# Designing a Two-Helix Grip on an Acidic, Alanine-Lined Site

The most distinctive feature of this site is an aspartate on a target helix, with five binder side chains crowded around it. The target is bacterial molybdenum cofactor biosynthesis protein B, and the binder is a 90-residue miniprotein. When this document speaks of better or worse binding, it is reporting a computer's prediction; the structures are computed too, and nothing here has been measured.

Target sequence: MRVAVLTVSDSVAAGKRQDRSGDVIVEWARARGLEVTAREVVPDESDVIAQALARLADEDRADLILSTGGTGLAPRDVTPEATRAVIEREAPGIAEAIRAAHREAVPRSMLSRGVAGVRGSALIVNLPGSPKAVSEALAVLDPVVQHAVDLLKGAVTDHDSAARGE

Starting binder sequence: MRKRLRMLAGEVFPERSKEVRKRFKSREAQERGPLILFKKLMEAADEAYRYYKEKGASPEEAIEALERLLPEKIREAEEELRELKEEEDA

The two are predicted to dock like this:
Amino acid sequence: MRVAVLTVSDSVAAGKRQDRSGDVIVEWARARGLEVTAREVVPDESDVIAQALARLADEDRADLILSTGGTGLAPRDVTPEATRAVIEREAPGIAEAIRAAHREAVPRSMLSRGVAGVRGSALIVNLPGSPKAVSEALAVLDPVVQHAVDLLKGAVTDHDSAARGE
Amino acid sequence: MRKRLRMLAGEVFPERSKEVRKRFKSREAQERGPLILFKKLMEAADEAYRYYKEKGASPEEAIEALERLLPEKIREAEEELRELKEEEDA
């Protein structure tokens, strides 16, 4: 599984802050022997985000595209809107599981507007903006993400995926 | 071919999105406007791809279909952008 990392942050893009959330994603991928094929930083601008996500998927650069940042309620948080413009099919259970997994311990997780979905054969998942929240979201993804990518690539046939095989 | 049609349709997006963003004053409209355009460009690519697959068109015929569809989809985007501007001015 090939992984691309897209950090959405005005301050990181301006060079004013280190990309620690992106570091957590790269470390997660490397710990699992996954190839990180792209790592990019963009400002919180919807068109720039959409262009980056679409390019990573359309150039066949990654099987899994993980964004971090821009998923909250702040006025500049537009990653979900950009992601929805890019995806062909939403995978709402992924985003719901990320929000739900730590709700009792971290009630603010309910405020996340992150989405997940499919473009071509790539899975795109919005992760939160903080290193800790990213680590928590990755723990939710970890048990299922390889299987999800395998289904998209046609490496595994699932009976419930009859629409592809018929 | 689907990826190729999408990449061709998207070639105009970086410059056009900047122009679209400049039309609006509010942050909300500045972020929504370019996405309206993006979706319409992708619709053009997806329609050209359906023509390629469903009609047995050659790659060249599919690209020609995209070239015809793009002005139509951009015109549709301009209608939605005009409506968005009216909302902002209200």

That aspartate is the target's D47. In the starting model, the binder's F13, S17 and P34 pack against it, R21 forms a salt bridge with it, and E31 brings a like charge close. Around it lie more acids (D44, E45, D58, D60, E81, E88), a nonpolar strip (A50, A54, A82, A85, V78, V86) and two arginines, R76 and R119. The binder meets this surface with two helices: residues 2 to 21 from helix 1, and 27 to 39 from helix 2.

Each trial changes one or two binder residues in the template, meaning the best design so far. A change enters the template only if the prediction improves.

## 1. Trial 1: R6Y with F13R

Both changes are on helix 1. In the template, R6 forms a salt bridge with the target's E88 and packs on E88 and R119, with its own positive charge close to R119. F13 lays its ring on the target's D47 and Q51. R6Y swaps a charge for a neutral ring; F13R does the reverse.

The pair is predicted to impair binding severely, and the template stays as it is. The model does not place the variant reliably, so there are no new contacts to read. Losing the positive charge opposite E88 may contribute, but the two changes cannot be separated.

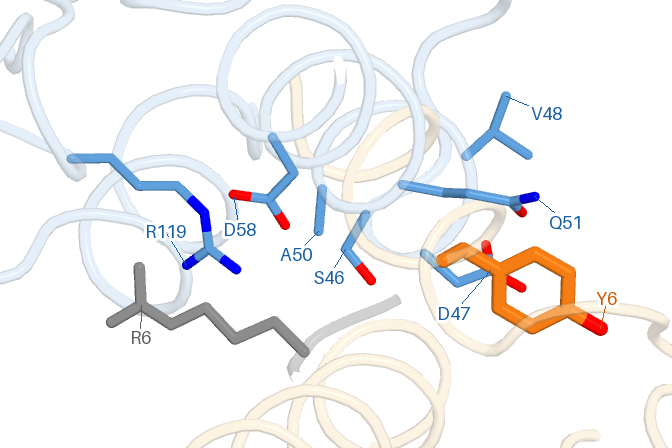
Close-up of R6Y laid onto the earlier design's pose, with the old side chain gray, the new one orange and target residues including D47, D58 and R119 blue. Dashes in these pictures mark polar contacts in a single prediction; some don't hold up in repeat predictions, and the text doesn't count them.

## 2. Trial 2: R6K

This change keeps a positive charge at position 6 but gives it a slimmer, simpler end group. The arginine it replaces pairs with the target's E88 and packs on E88 and R119.

Alone in this template, R6K is strongly disfavored by the calculation, so R6 remains. K6 still forms the salt bridge with E88 but no longer packs on E88 or R119. Elsewhere, the binder's R2 loses its salt bridge with E88 and R27 stops packing on the target's R76, while R21 gains a salt bridge with E45. The likeliest reason is that lysine's smaller end group covers less of the surface.

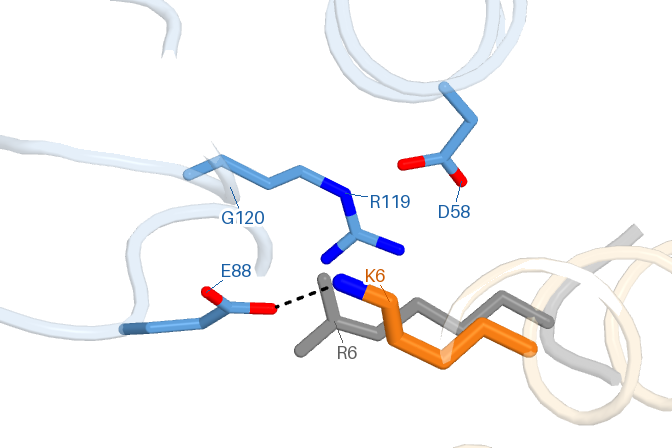
Close-up of R6K with the target's D58, E88, R119 and G120.

## 3. Trial 3: K3R with F13S

K3, near the start of helix 1, packs on the target's D58 and forms a salt bridge with D60. F13 covers D47 and Q51. K3R preserves the charge, while F13S replaces a large ring with a small polar side chain.

Together they are predicted to destabilize the complex by a wide margin, and neither is kept. The variant has no dependable pose, so its contacts explain nothing. The lost ring is a reasonable suspect, since the charge at position 3 is conserved, but no trial of either change alone confirms it.

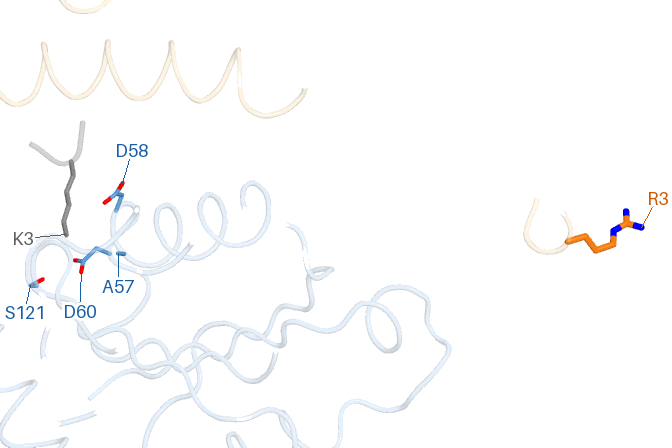
Close-up of K3R laid onto the earlier design's pose, with the target's A57, D58, D60 and S121.

## 4. Trial 4: P14Y with F38L

P14 on helix 1 packs on the target's Q51. F38 on helix 2 packs on A54, A85 and V86, in the nonpolar strip. P14Y brings in a larger aromatic residue; F38L trades a ring for a smaller nonpolar side chain.

The double variant is predicted to bind much more weakly, and the template is unchanged. Y14 still packs on Q51, but L38 makes only light contact with A50, A85 and V86. The binder's S17 also loses its hydrogen bond to D47, and K39 its packing on A85. Leucine probably fills the nonpolar strip less well than phenylalanine, though P14Y may share the blame.

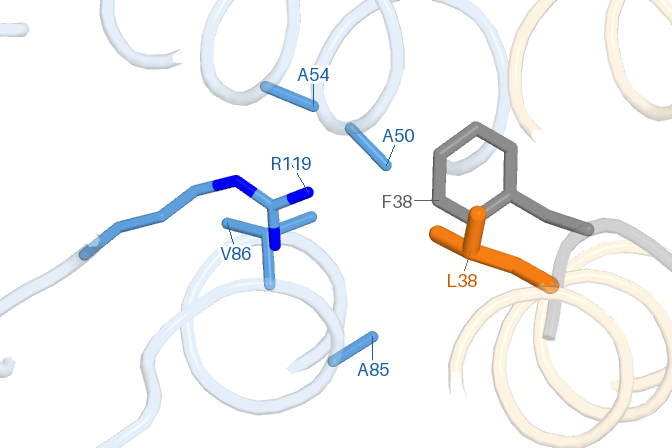
Close-up of F38L with the target's A50, A54, A85, V86 and R119.

## 5. Trial 5: E31T with L35W

These positions are one turn apart on helix 2. E31 hydrogen-bonds to the target's S46 through both its side chain and its backbone, and packs on S46 and V78. L35 packs on S46, E81, A82 and A85. E31T shortens the side chain and removes its charge; L35W installs a much bulkier one.

The calculation disfavors the pair heavily, and both original residues stay. No trustworthy pose emerges for the variant. Threonine is probably too short to replace glutamate's contacts with S46, but the tryptophan could be equally at fault.

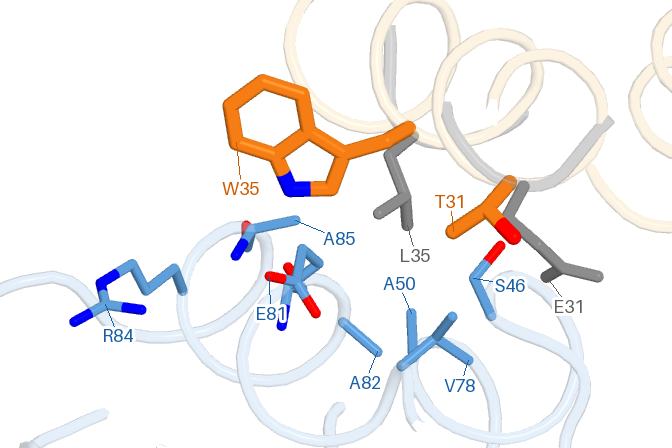
Close-up of E31T and L35W laid onto the earlier design's pose, with the target's S46, A50, V78, E81, A82, R84 and A85.

## 6. Trial 6: K18M

K18 sits at the edge of the interface on helix 1, making only slight contact with the target's D47. K18M replaces its positive charge with a neutral, nonpolar side chain of similar length.

Despite that modest starting contact, the change is predicted to weaken binding greatly, and K18 is retained. M18 makes no lasting contact with the target. The binder's M7 gains packing on E59, but R27 no longer packs on R76 and E31 loses its backbone hydrogen bond to S46. One plausible reason is the loss of a positive charge beside an acidic patch.

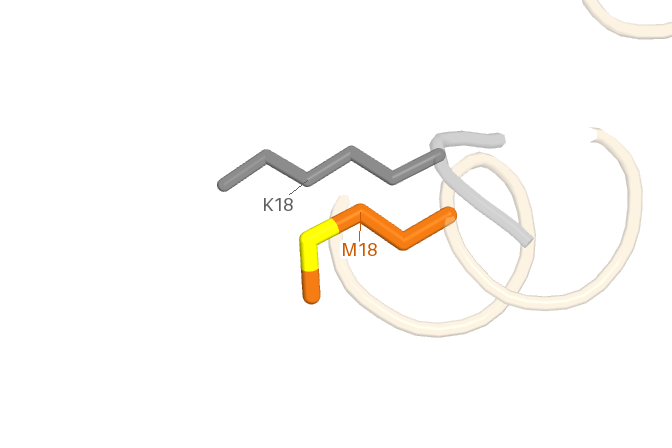
Close-up of K18M with the old binder laid onto the new pose; no target residue is close enough to be drawn.

## 7. Trial 7: R2K with R6Y

In the template, R2 and R6 both form salt bridges with the target's E88, and R6 also packs on E88 and R119. R2K keeps the charge at position 2, while R6Y puts a neutral ring at position 6.

This pair, too, is predicted to impair binding badly, so both arginines stay. The model cannot settle on a pose, leaving the contacts silent. As in the first trial, the missing charge at position 6 may matter, but R6Y has again been tested only with a partner.

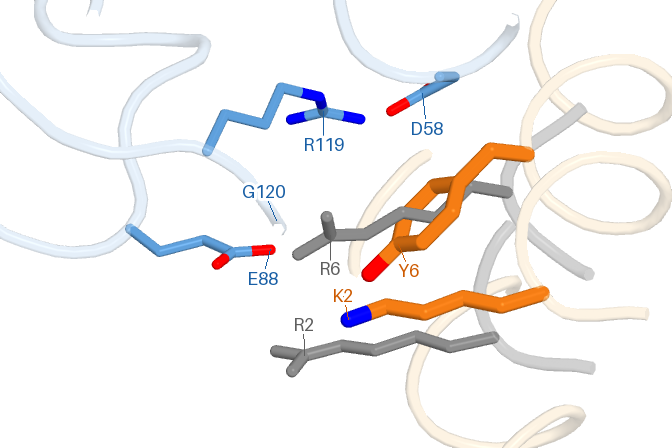
Close-up of R6Y and R2K with the target's D58, E88, R119 and G120.

## 8. Trial 8: G10L

G10 lies midway along the contacting stretch of helix 1 and has no steady contact with the target. G10L gives this bare position a sizeable nonpolar side chain.

The change is predicted to improve binding clearly, and L10 joins the template. The leucine itself only grazes the target's A54. Elsewhere, the binder's M7 now packs on E59 as well as D58, and F38 adds A50 to its contacts. Because glycine tends to loosen helices and leucine suits them, a firmer helix 1 may explain more than the new side chain's own light touch.

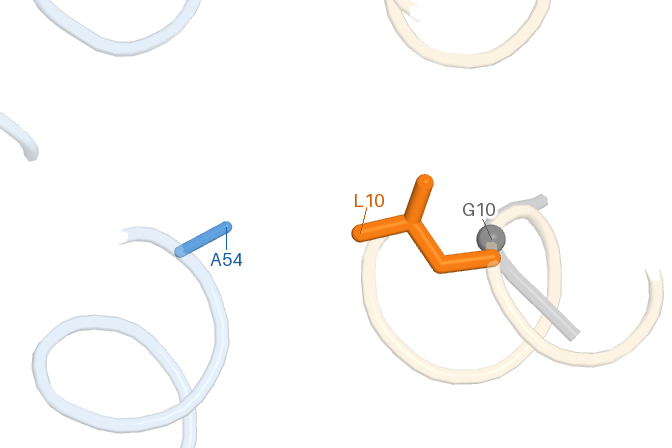
Close-up of G10L with the target's A54.

## 9. Trial 9: L35N

The template now carries L10. In it, L35 on helix 2 packs on the target's S46, E81 and A82. L35N replaces this nonpolar side chain with a polar one of similar size, and this time nothing else changes.

The result is a large predicted loss of binding, and L35 stays. The variant's position on the target is too uncertain to interpret. A plausible reason is that asparagine's polar group is poorly suited to a spot where leucine rests partly on alanine.

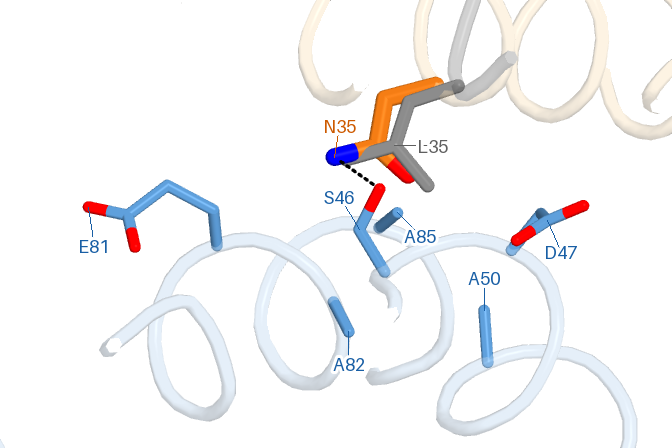
Close-up of L35N with the target's S46, D47, A50, E81, A82 and A85.

## 10. Trial 10: F13Y

F13 on helix 1 packs on the target's D47 and Q51. F13Y keeps the aromatic ring and adds a hydroxyl group.

The calculation sees practically no difference, so the template keeps F13. Y13 packs on the same two residues, and no contacts change elsewhere. The shared ring probably does most of the work here, with the hydroxyl adding no visible benefit.

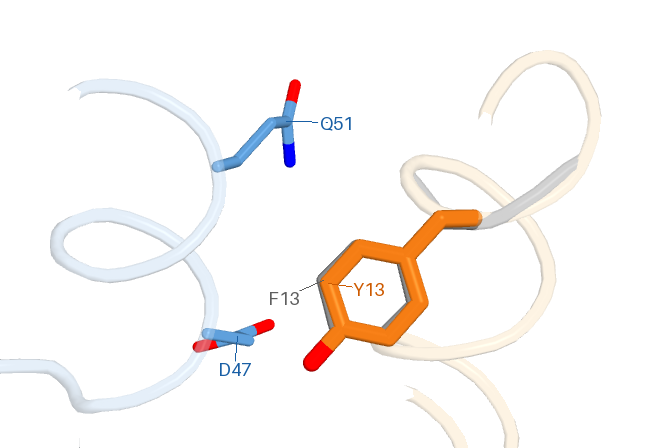
Close-up of F13Y with the target's D47 and Q51.

## 11. Trial 11: S17N

S17 on helix 1 is small, and it both hydrogen-bonds to and packs on the target's D47. S17N offers another polar, uncharged side chain, but a larger one.

S17N is predicted to destabilize the complex strongly, and S17 remains. N17 keeps the hydrogen bond to D47 but not the packing, and the whole binder shifts. K3 now packs on D60, M7 on R55 and L10 on Q51, while E31 loses all its hydrogen bonds to S46. The extra bulk of asparagine may be what pushes the binder out of place.

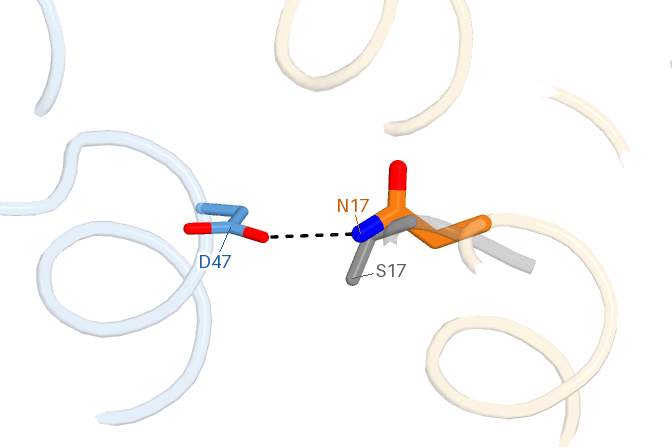
Close-up of S17N with the target's D47.

## 12. Trial 12: F38Y

In the current template, F38 on helix 2 packs on the target's A50, A54, A85 and V86. F38Y retains the ring and adds a hydroxyl.

The variant is predicted to bind far more weakly, and F38 is kept. Y38 still packs on A54, A85 and V86 and gains a hydrogen bond to R119, but it loses A50. A polar hydroxyl probably sits at a cost in such a nonpolar strip, and the new hydrogen bond does not make up for it.

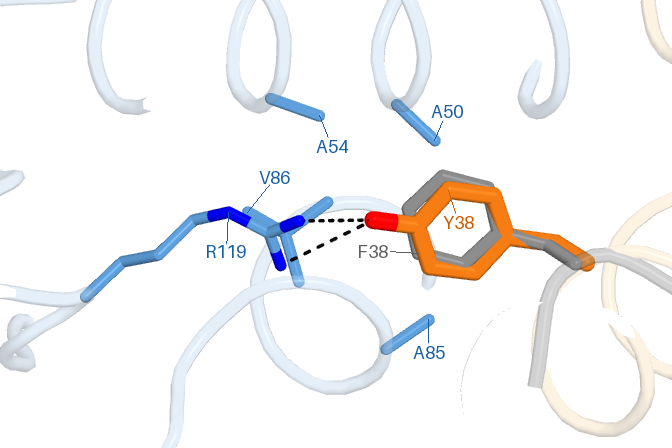
Close-up of F38Y with the target's A50, A54, A85, V86 and R119.

## 13. Trial 13: L35E

L35 packs on the target's S46, E81 and A82. L35E places a negative charge at this position.

It is strongly disfavored by the calculation, and the leucine stays. Without a reliable pose, the new contacts are unknown. The likely problem is a charged group replacing a nonpolar one, with the target's own acid E81 nearby.

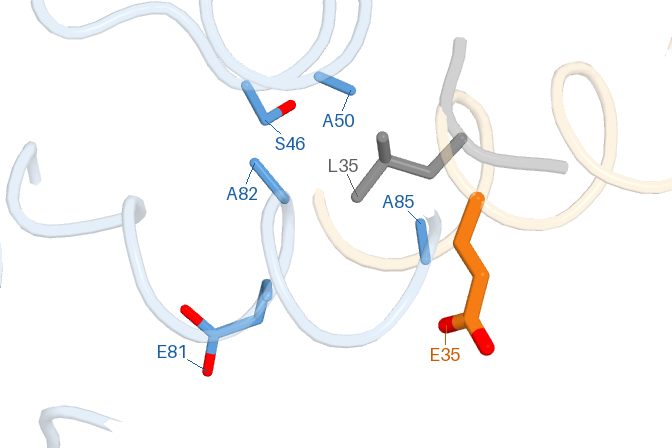
Close-up of L35E with the target's S46, A50, E81, A82 and A85.

## 14. Trial 14: E31F with L35F

E31 hydrogen-bonds to the target's S46 and packs on S46 and V78, while L35 packs on S46, E81 and A82. Here both become phenylalanine, making this stretch of helix 2 bulkier and less polar.

The prediction is a steep loss of binding, and the template stands. The model offers no firm placement. Phenylalanine cannot form the side-chain hydrogen bonds that glutamate makes to S46, which may be part of the cause; the effect of L35F remains unknown.

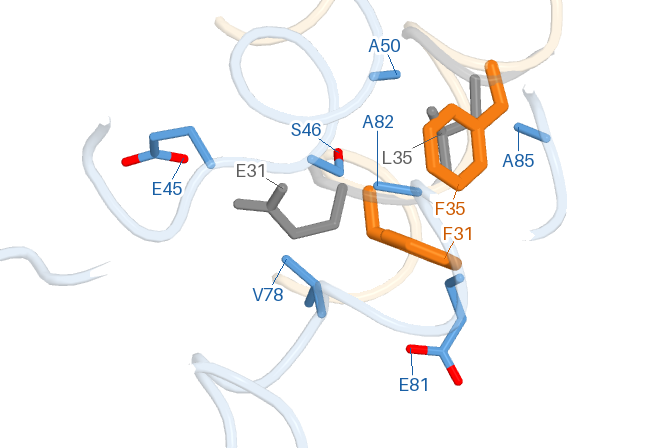
Close-up of L35F and E31F with the target's E45, S46, A50, V78, E81, A82 and A85.

## 15. Trial 15: E31D

E31 is now changed alone. It hydrogen-bonds to the target's S46 through side chain and backbone, packs on S46 and V78, and has a like charge close to D47. E31D keeps the negative charge on a shorter side chain.

Predicted binding is essentially unchanged, so E31 stays. D31 keeps the backbone hydrogen bond to S46 and the packing on S46 and V78, but loses the side-chain hydrogen bonds, and its charge now lies near the target's E45. Meanwhile, the binder's R27 gains a salt bridge with E45, which may offset the loss.

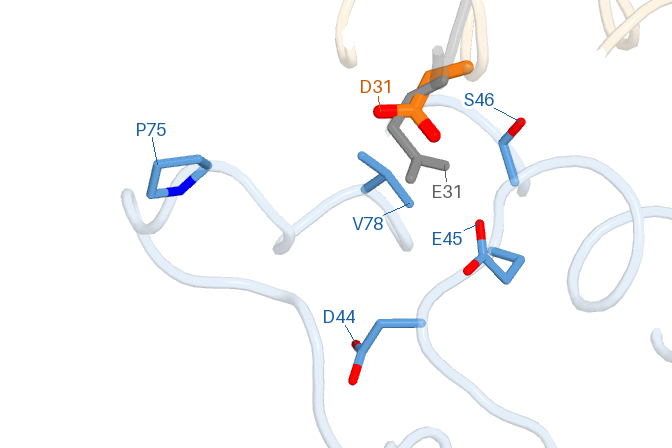
Close-up of E31D with the target's D44, E45, S46, P75 and V78.

## 16. Trial 16: F13L with F38A

F13 packs on the target's D47 and Q51, and F38 on A50, A54, A85 and V86. Both rings are removed here: F13L leaves a mid-sized nonpolar side chain, and F38A leaves very little.

Together, these changes are predicted to weaken binding drastically, and both phenylalanines are retained. The variant's pose is unreliable. Lost nonpolar bulk is the natural explanation, but the trial does not show how much each position contributes.

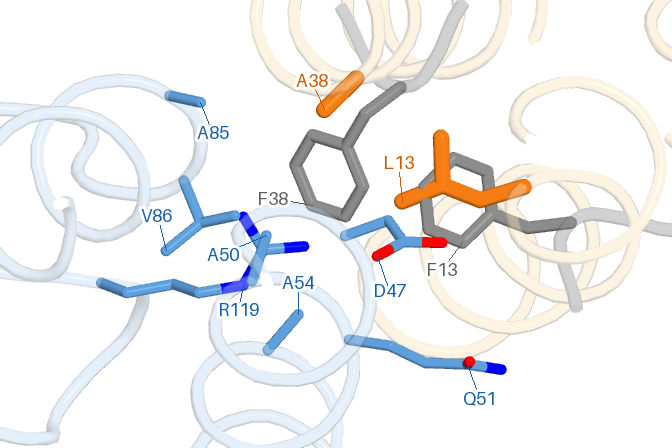
Close-up of F38A and F13L with the target's D47, A50, Q51, A54, A85, V86 and R119.

## 17. Trial 17: R6K with M7I

In the current template, R6 packs on the target's D58 and R119 and forms a salt bridge with E88. Its neighbor M7 packs on D58 and E59. R6K returns, now beside L10 and paired with M7I, which swaps a flexible nonpolar side chain for a stiffer, branched one.

This combination is predicted to bind clearly more tightly, and K6 and I7 enter the template. K6 forms salt bridges with both D58 and E88 and packs on D58, though its charge is still close to R119. I7 packs on D58 but no longer on E59. The second salt bridge may help, but M7I or the L10 background could also account for the contrast with R6K's earlier result.

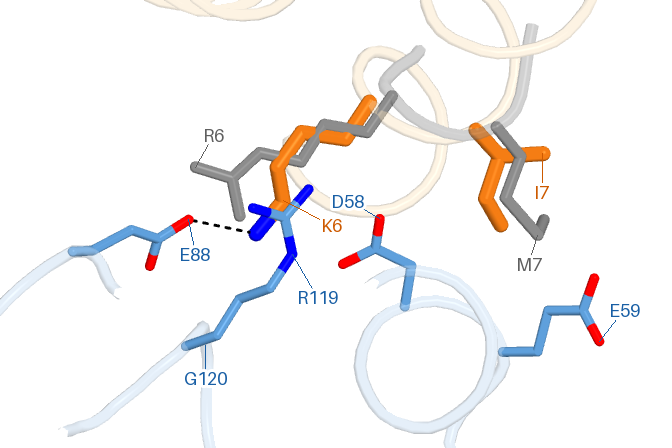
Close-up of R6K and M7I with the target's D58, E59, E88, R119 and G120.

## 18. Trial 18: R21Y

R21, at the far end of the helix 1 contact, forms a salt bridge with the target's D47 and packs on E45. R21Y exchanges its positive charge for a neutral aromatic ring with a hydroxyl.

The change is predicted to impair binding severely, and R21 stays. Y21 hydrogen-bonds to and packs on D47, but the salt bridge is gone. The binder's R27 also loses its side-chain hydrogen bonds to the backbone of D44 and R76. Between two target acids, a full positive charge probably matters more than a ring.

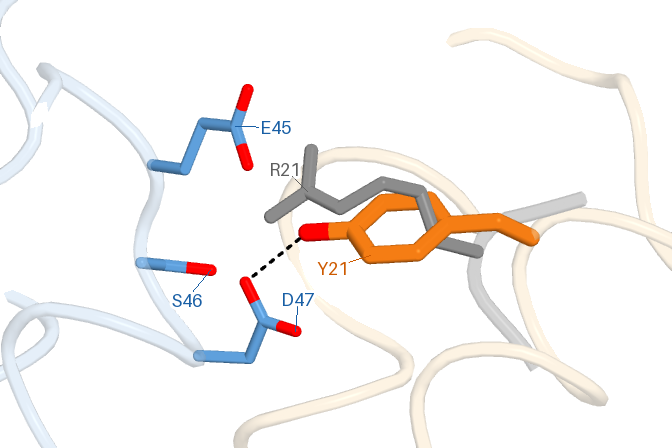
Close-up of R21Y with the target's E45, S46 and D47.

## The best design

The overall best design is the template from trial 17. It differs from the start by R6K, M7I and G10L, and is predicted to bind far more tightly. Its interface is modelled with confidence, and K3 now hydrogen-bonds to the target's S121 while keeping its salt bridge with D60.

Final binder sequence: MRKRLKILALEVFPERSKEVRKRFKSREAQERGPLILFKKLMEAADEAYRYYKEKGASPEEAIEALERLLPEKIREAEEELRELKEEEDA

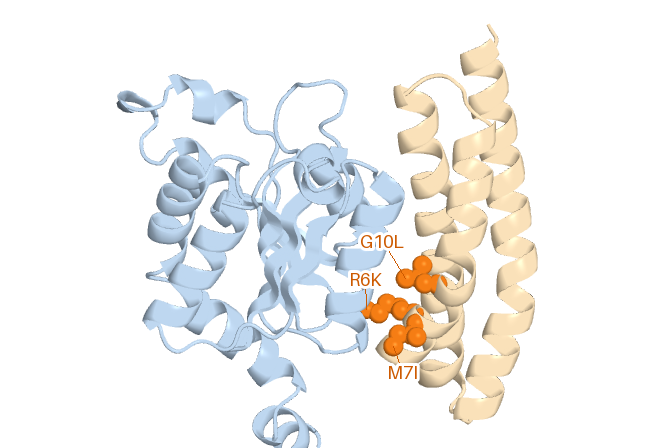
The whole final complex, with the target pale blue, the binder pale orange and the side chains that differ from the start shown as orange spheres.

## What this target wants from a binder

The predictions favor positive charge along helix 1, facing the target's acids. Position 21 wants arginine rather than tyrosine, and position 18 wants lysine rather than methionine, even though it barely meets the target. Position 6 does best as lysine, but only as tested with I7 and L10; lysine alone in the original template fared badly, and tyrosine failed in both of its pairings.

Helix 1 also needs the right shapes. Position 13 accepts phenylalanine or tyrosine equally, so an aromatic ring looks like the safe choice. Position 17 favors small serine over asparagine, and position 10 favors leucine over glycine.

On helix 2, position 38 wants phenylalanine against the alanines and V86. Tyrosine fails there by itself, while leucine and alanine failed only alongside other changes. Position 35 wants leucine: asparagine and glutamate each fail alone, and the larger rings remain unresolved because E31 changed with them. Position 31 wants a short acid beside S46, either glutamate or aspartate.

What to avoid, then, is giving up positive charge opposite the acids, putting polar groups into the nonpolar strip, or adding bulk beside D47 at position 17. R27 and P34 also touch the target but were never varied, so their importance remains an open question.